Scientist: The surface this minibinder covers on bacterial Cas2, a CRISPR-associated endoribonuclease, spans several strands and a neighbouring helix, mixing hydrophobic side chains with polar and charged ones.

The target reads: MFVIISYDISEDKRRNRIFKILKDYGQWIQYSVFECDLDKEDYLKMRDRLERTIDKDEDSIRFYFLCANCQDKIEKIGGPDKLFQDSIII

The 88-residue starting binder reads: SERKLLIMARVLQGDPEEMRAFFRELNAYMDSLPPEEAIKVAQKGPAAVDPEMGKRHAAFMRRVFAENGLSYDEFMALDDDDDDDSSS

This is the structural model for those sequences.
């Protein structure tokens, strides 16, 4: 599945760590944007590493899923809005 | 951020094979750099380290944005929180 990732990290050390994690899974496109082509297992591993690195009060990461059979949807970790949780709706 | 993500997603849907080839080349270049230089590219763009790669990246982005009826320069201004205050 193709995932476009936009990240907004306020602290330099955390931002550098997020960049290094994303480089393990995908390719830099332009400032604060990555593209990844991952199966679900690798996406969940990457997401877990990102969640453990960010400050949920200051940082946010958004995932836009783009695949041949996927519906376009946005997932977010971090930030002030708590309504965006990927498993709570199901 | 969400607006910027949606605009980028729109652009990437236009020709994903050509875009993947270019970004593969760009990311291979970044892998050849020391980590601190790769981070500088990620924060400031490839022009901060290599002017020729910066020109190629900007020219490519302008072209693919224009093919989608968009302006890359306006897109980059959306994230610029330090625009000159020329009209305040």
């Amino acid at each position: 599945m193709f995932v476009i990732i936009s990240y907004d990290i306020s602290e330099d050390k955390r931002r550098n760590r997020i960049f290094k994690i994303l480089k393990d899974y995908g390719q830099w496109i332009q400032y604060s944007v990555f593209e990844c082509d991952l199966d679900k297992e690798d996406y969940l591993k990457m997401r877990d590493r990102l969640e453990r690195t960010i400050d949920k009060d200051e940082d946010s990461i958004r995932f836009y899923f783009l695949c041949a059979n996927c519906q376009d949807k946005i997932e977010k970790i971090g930030g002030p809005d708590k309504l965006f949780q990927d498993s709570i709706i199901i | 951020s969400e607006r910027k993500l949606l605009i980028m997603a729109r652009v990437l849907q236009g020709d994903p094979e050509e875009m993947r080839a270019f970004f593969r080349e760009l990311n291979a270049y970044m892998d050849s750099l020391p980590p601190e230089e790769a981070i500088k590219v990620a924060q400031k763009g490839p022009a901060a380290v290599d002017p020729e790669m910066g020109k190629r990246h900007a020219a490519f982005m302008r072209r693919v944005f224009a093919e989608n009826g968009l302006s890359y320069d306006e897109f980059m201004a959306l994230d610029d929180d330090d625009d000159d205050d020329s009209s305040s």

Colleague: All the structures and outcomes here are computed, with none measured by experiment. Each candidate is made by editing the best binder so far, the incumbent, and is compared with it.

Scientist: Give me a call on Leu6 to Phe, Leu12 to Met and Met30 to Leu: keep, cut, or indifferent?

Colleague: Cut; predicted binding worsens sharply. In the incumbent, Leu6 rests against target Tyr64 and Ile74, Leu12 against target Ile4, and Met30 against target Phe19 and Trp28. The replacements are hydrophobic too, so shape may matter, but no reliable complex emerges to show how.

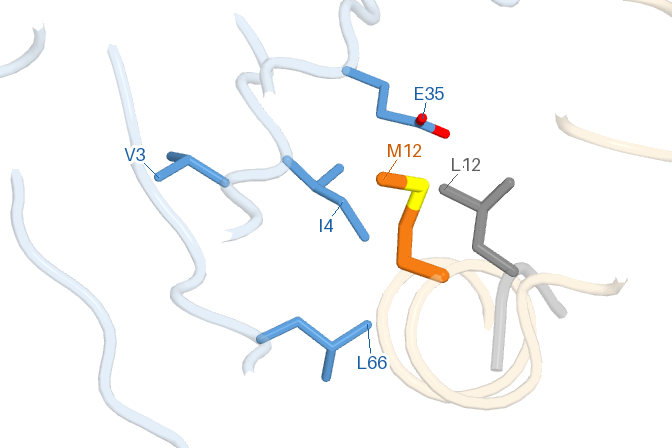
Leu12 to Met overlaid on the incumbent's pose, with the old side chain gray, the new orange, and target residues including Ile4 and Leu66 blue. The close-ups each come from a single predicted structure, whose polar contacts are dashed; the text follows the consensus of the predictions, so the two can differ.

Scientist: Would Glu2 to Arg, Met8 to Ile and Met61 to Ile be considered affinity-maturing?

Colleague: No, they erode predicted affinity. Position 2 leaves target Arg62 and Ile74 for Phe84, perhaps because the arginines repel. Ile8 trades target Ile29 for Val33, and Ile61 loses a faint contact with target Gln30.

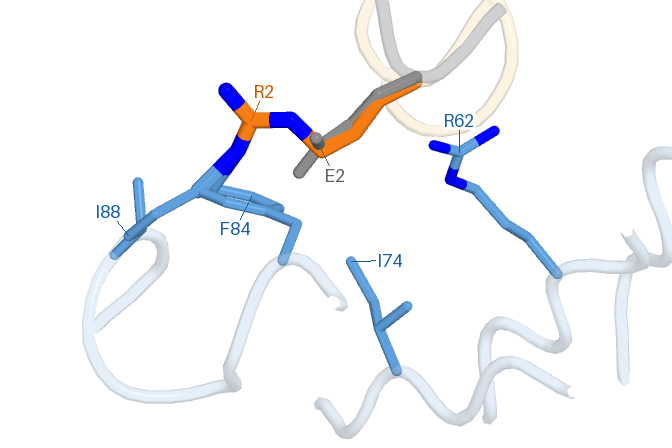
Glu2 to Arg, with target Arg62, Ile74 and Phe84.

Scientist: How does binding shift, if at all, with Gln13 to Ser and Ile39 to Ala?

Colleague: The prediction shifts far downward. Gln13 lies against target Leu66, and Ile39 against target Asn16 and Phe19. Shortening both plausibly removes support from separate patches, though the candidate cannot be placed with confidence.

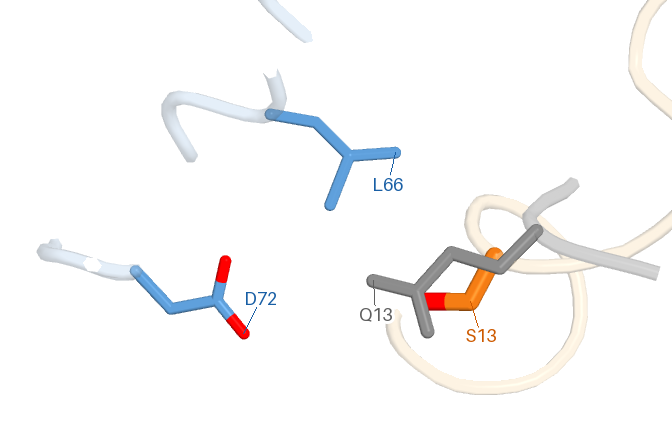
Gln13 to Ser, overlaid near target Leu66 and Asp72.

Scientist: Give a verdict on Met8 to Val, Ala42 to Val and Phe75 to Val: tighter, looser, or the same?

Colleague: Much looser, as modelled, with no dependable pose. The incumbent's Met8 and Phe75 meet target Gln30, while its Ala42 sits against target Phe19 and Trp28. Valine may be too short for the former and too bulky for the latter.

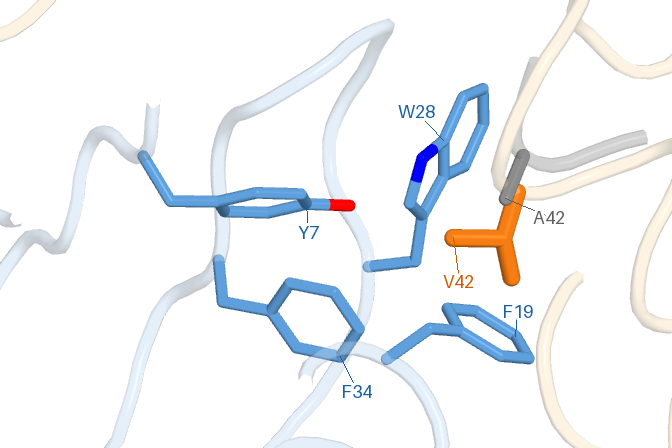
Ala42 to Val, overlaid near target Phe19 and Trp28.

Scientist: Could you tell me whether Phe23 to Ala with Ala38 to Glu improves affinity?

Colleague: Yes, predicted affinity improves, making this the incumbent. Glu38 stays against target Phe19 and adds a salt bridge to target Lys23. Ala23 only grazes target Ile29, where the ring used to pack. Binder Met8 moves from target Ile29 to Val33, and binder Met61 and Tyr72 engage target Gln30. The charge pair, the resettling or both could explain the gain.

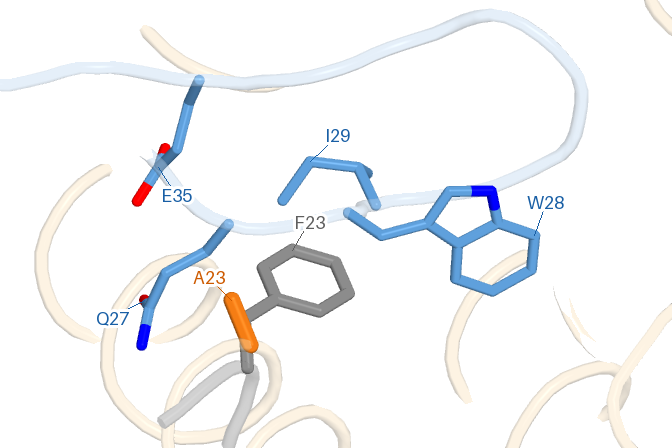
Phe23 to Ala, with target Gln27, Ile29 and Glu35.

Scientist: Tell me what Lys4 to Arg, Leu12 to Trp and Phe75 to Leu do to affinity.

Colleague: They lower predicted affinity greatly, leaving the pose uncertain. Lys4 hardly reaches the target, but Leu12 fits against target Ile4 and Leu66, where tryptophan may be too large. Leu75 might also weaken the packing on target Gln30.

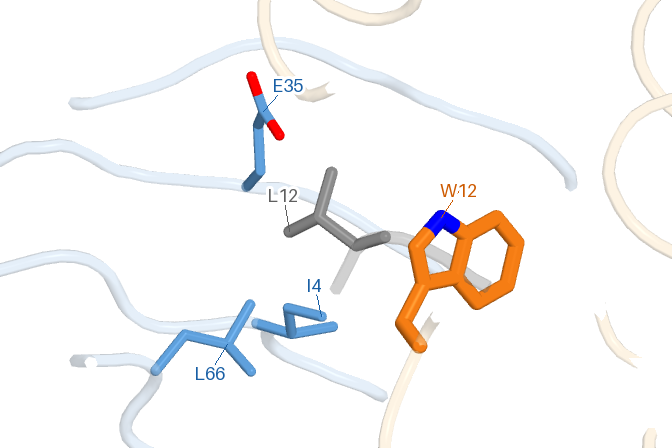
Leu12 to Trp, overlaid near target Ile4, Glu35 and Leu66.

Scientist: Your call on Met8 to Glu, Asn27 to Tyr and Lys44 to Asp: keep, cut, or indifferent?

Colleague: Cut; computed binding is far worse, without a trustworthy complex. Asn27 hydrogen-bonds to target Lys23 and the Trp28 backbone, an arrangement tyrosine is unlikely to reproduce. The other edits introduce acids where Met8 meets target Val33 and Lys44 makes a backbone hydrogen bond with target Tyr31.

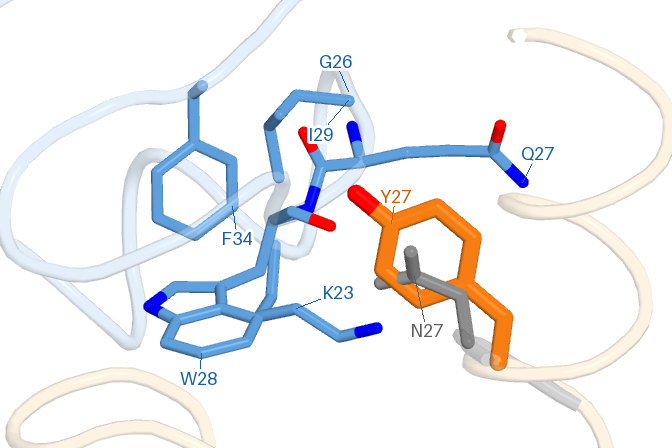
Asn27 to Tyr, overlaid near target Lys23, Gln27 and Trp28.

Scientist: Would Glu2 to Asp, Leu5 to Ile and Ala42 to Gly mature affinity?

Colleague: Yes, they mature predicted affinity, and all are carried forward. The shorter Asp2 turns packing against target Arg62 into a salt bridge. Binder Ile5 keeps leucine's contacts and adds target Ile5, Phe63 and Ile74, suggesting its branching suits these strands. Gly42 merely skims target Phe19, while binder Ser1, Asn27 and Ile39 gain contacts. No edit can be credited alone.

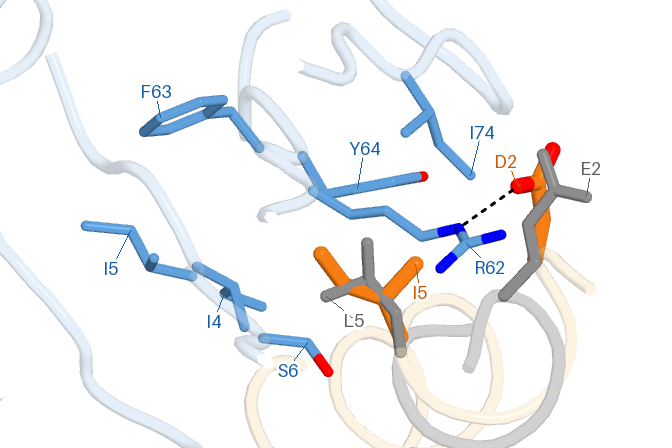
Leu5 to Ile and Glu2 to Asp, with target Ile4, Arg62, Phe63 and Tyr64.

Scientist: How does binding shift with Asp2 to Glu, Glu38 to Lys and Ser87 to Phe?

Colleague: Steeply downward in the prediction, and no convincing pose remains. Asp2 and Glu38 pair with target Arg62 and Lys23, respectively. Lengthening one and reversing the other's charge could break both bridges. Ser87 has no lasting contact to lose.

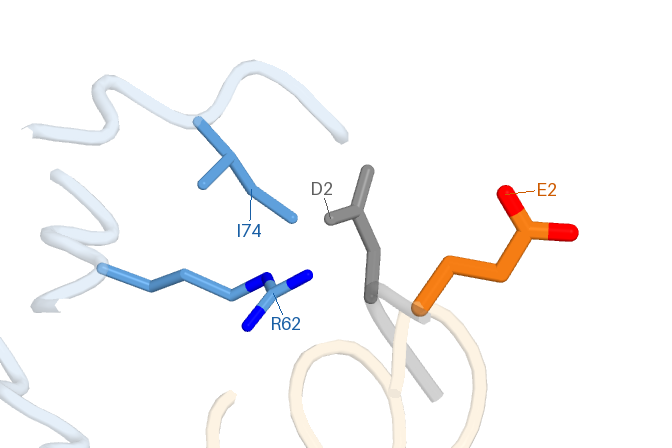
Asp2 to Glu, overlaid near target Arg62 and Ile74.

Scientist: A verdict on Tyr29 to Trp and Gln43 to Asn: tighter, looser, or the same?

Colleague: Tighter, as predicted for this pair, which joins the incumbent. Gln43 hydrogen-bonds to target Asn16; the shorter Asn43 bonds to both target Arg15 and Asn16, a plausible source of the gain. Neither ring at position 29 holds a target contact, though an indirect contribution is possible.

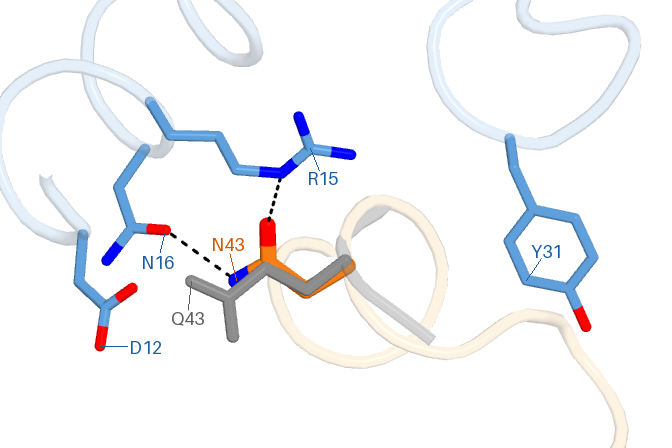
Gln43 to Asn, with target Arg15 and Asn16.

Scientist: Do Leu6 to Glu, Ala9 to Asn and Leu12 to Ala improve affinity?

Colleague: No, expected affinity drops. Glu6 still meets target Tyr64 and Ile74, but brings charge to a largely hydrophobic patch, and Ala12 nearly loses target Ile4. Those costs may outweigh Asn9's added contact with target Leu66.

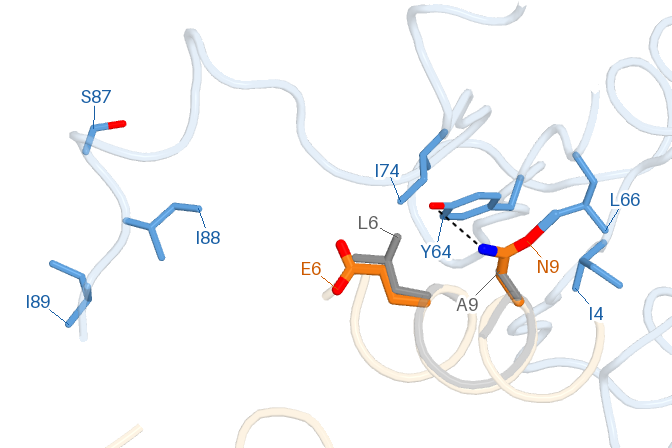
Leu6 to Glu and Ala9 to Asn, with target Tyr64, Leu66 and Ile74.

Scientist: Tell me what Ala9 to Arg and Met76 to Leu do to affinity.

Colleague: They lower computed affinity. Arg9 adds a hydrogen bond to target Tyr64 and a salt bridge to target Asp72, and Leu76 reaches target Tyr31. However, binder Ser1 loses target Arg62, and binder Ile5 loses target Ile5 and Phe63. Accommodating arginine may unseat the start of the first helix.

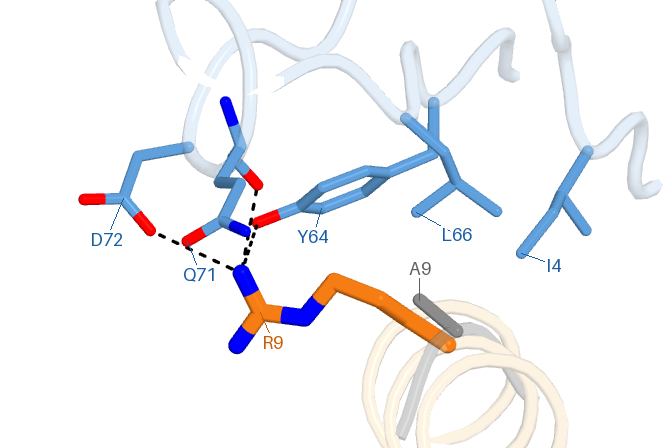
Ala9 to Arg, with target Tyr64, Leu66 and Asp72.

Scientist: Keep, cut, or indifferent on Leu12 to Met with Leu26 to Met?

Colleague: Indifferent; predicted binding is about flat, so the incumbent stays. Met12 keeps target Ile4 and adds target Ile29 and Glu35, while Met26 largely withdraws from target Trp28. The effects may cancel, or each may be small.

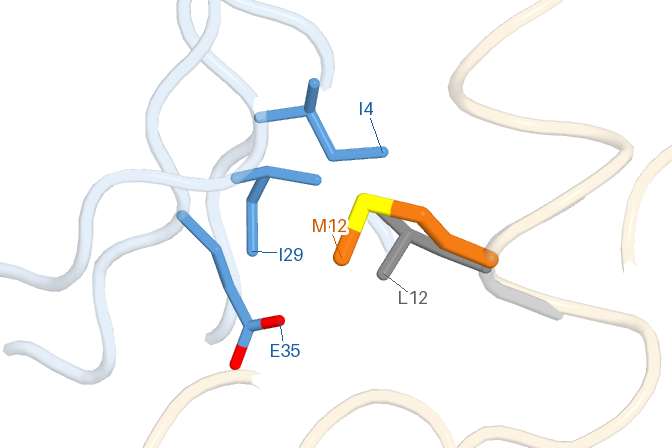
Leu12 to Met, with target Ile4, Ile29 and Glu35.

Scientist: Would Leu26 to Met with Asp85 to Ala count as affinity-maturing?

Colleague: No, modelled affinity stays roughly flat. Met26 again only brushes target Trp28, and position 85 has no stable contact either way. Close packing from position 26 therefore seems dispensable.

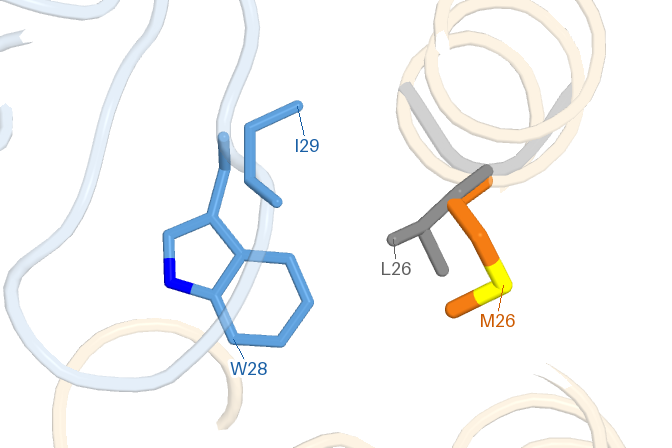
Leu26 to Met, with target Trp28 and Ile29.

Scientist: Can you tell me how binding shifts with Ile39 to Leu and Asp85 to Ala?

Colleague: It shows no clear predicted shift. Leu39 covers target Asn16, Phe19 and Lys20 just as isoleucine does, so either branching seems acceptable. Position 85 remains unengaged.

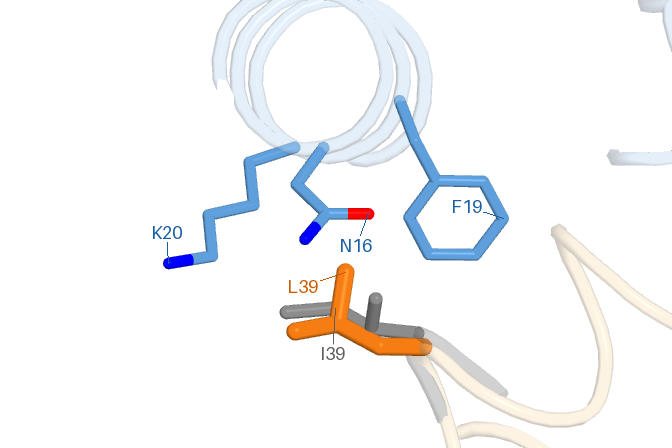
Ile39 to Leu, with target Asn16, Phe19 and Lys20.

Scientist: Tighter, looser, or the same for Leu6 to Gln and Asn27 to Ile?

Colleague: Far looser by prediction, with no credible pose. Isoleucine's side chain cannot replace Asn27's hydrogen bonds to target Lys23, Gln27 and the Trp28 backbone. Gln6 also puts a polar group where leucine meets target Tyr64 and Ile74, so either edit could be responsible.

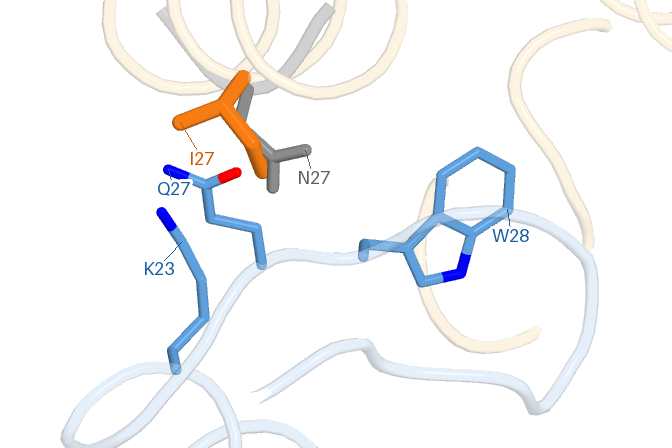
Asn27 to Ile, with target Lys23, Gln27 and Trp28.

Scientist: Could you say whether Ile39 to Leu, Glu74 to Ala and Asp80 to Ala improve affinity?

Colleague: No, predicted affinity is about steady, and the incumbent stands. Leu39 again preserves the contacts on the target helix. Binder positions 74 and 80 make no persistent target contact as acids or as alanines.

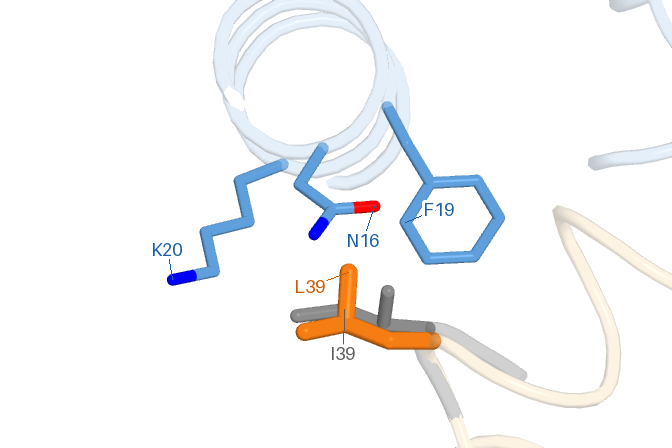
Ile39 to Leu, beside target Asn16, Phe19 and Lys20.

Scientist: What do Arg20 to Ile, Asn27 to Leu and Gly42 to Trp do to affinity?

Colleague: They lower expected affinity drastically, and the binder's placement becomes unreliable. Leu27 lacks the hydrogen-bonding amide, Trp42 probably crowds target Phe19 and Trp28, and Ile20 may lose arginine's contact with target Phe2.

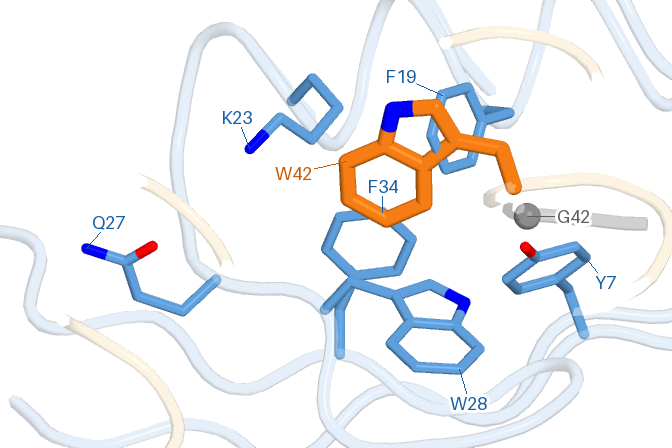
Gly42 to Trp, overlaid near target Tyr7, Phe19 and Trp28.

Scientist: Give me a call on Ile7 to Tyr and Phe75 to Asn: keep, cut, or indifferent?

Colleague: Cut; predicted binding worsens. Position 7 stays unengaged, while Asn75 gives up the ring's packing on target Gln30. Elsewhere, binder Asp2 gains target Tyr64 and binder Met8 regains target Ile29, but binder Ser1 and Ile5 lose contacts. The losses apparently dominate.

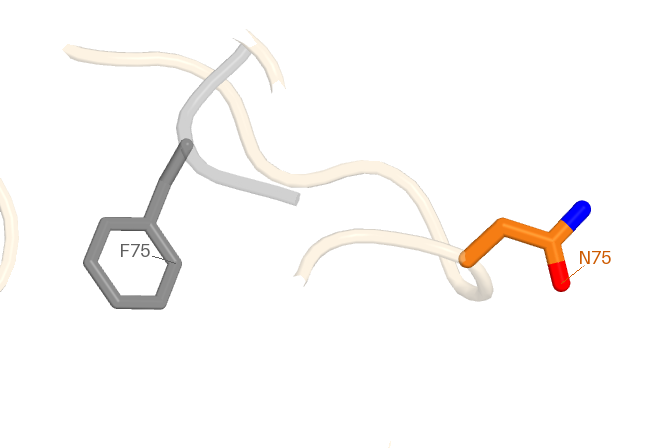
Phe75 to Asn, with the old binder laid onto the new pose and no target residue close enough to draw.

Scientist: Which design comes out best overall?

Colleague: The one carrying Glu2 to Asp, Leu5 to Ile, Phe23 to Ala, Tyr29 to Trp, Ala38 to Glu, Ala42 to Gly and Gln43 to Asn. It is predicted to bind far better than the start, with a confidently modelled interface.

Its sequence is: SDRKILIMARVLQGDPEEMRAFARELNAWMDSLPPEEEIKVGNKGPAAVDPEMGKRHAAFMRRVFAENGLSYDEFMALDDDDDDDSSS

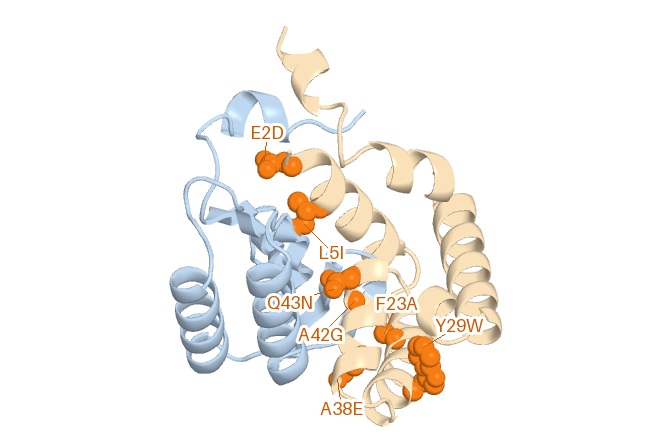
The whole final complex, target pale blue and binder pale orange, with side chains that differ from the start as orange spheres.

Scientist: So what does this target want from a binder?

Colleague: The predictions favor hydrophobic packing bordered by well-placed polar groups. Binder Ile5, Leu6, a small Ala9 and Leu12 cover the target strands around Ile4, Tyr64 and Ile74. Binder Met30 and either isoleucine or leucine at 39 cover target Phe19, and binder Phe75 supports target Gln30. Binder Asp2 and Glu38 pair with target Arg62 and Lys23, while the short amides of binder Asn27 and Asn43 supply hydrogen bonds around target Trp28 and Asn16, respectively.

They disfavor replacing binder Asn27, positive charge at 2 or 38, bulk at 42, polar residues at 6, and very large or very small side chains at 12. Because the edits come in groups, these preferences are inferences. Above all, the predictions favor new contacts that leave the first helix seated and the hydrogen bonds of binder Asn27 intact.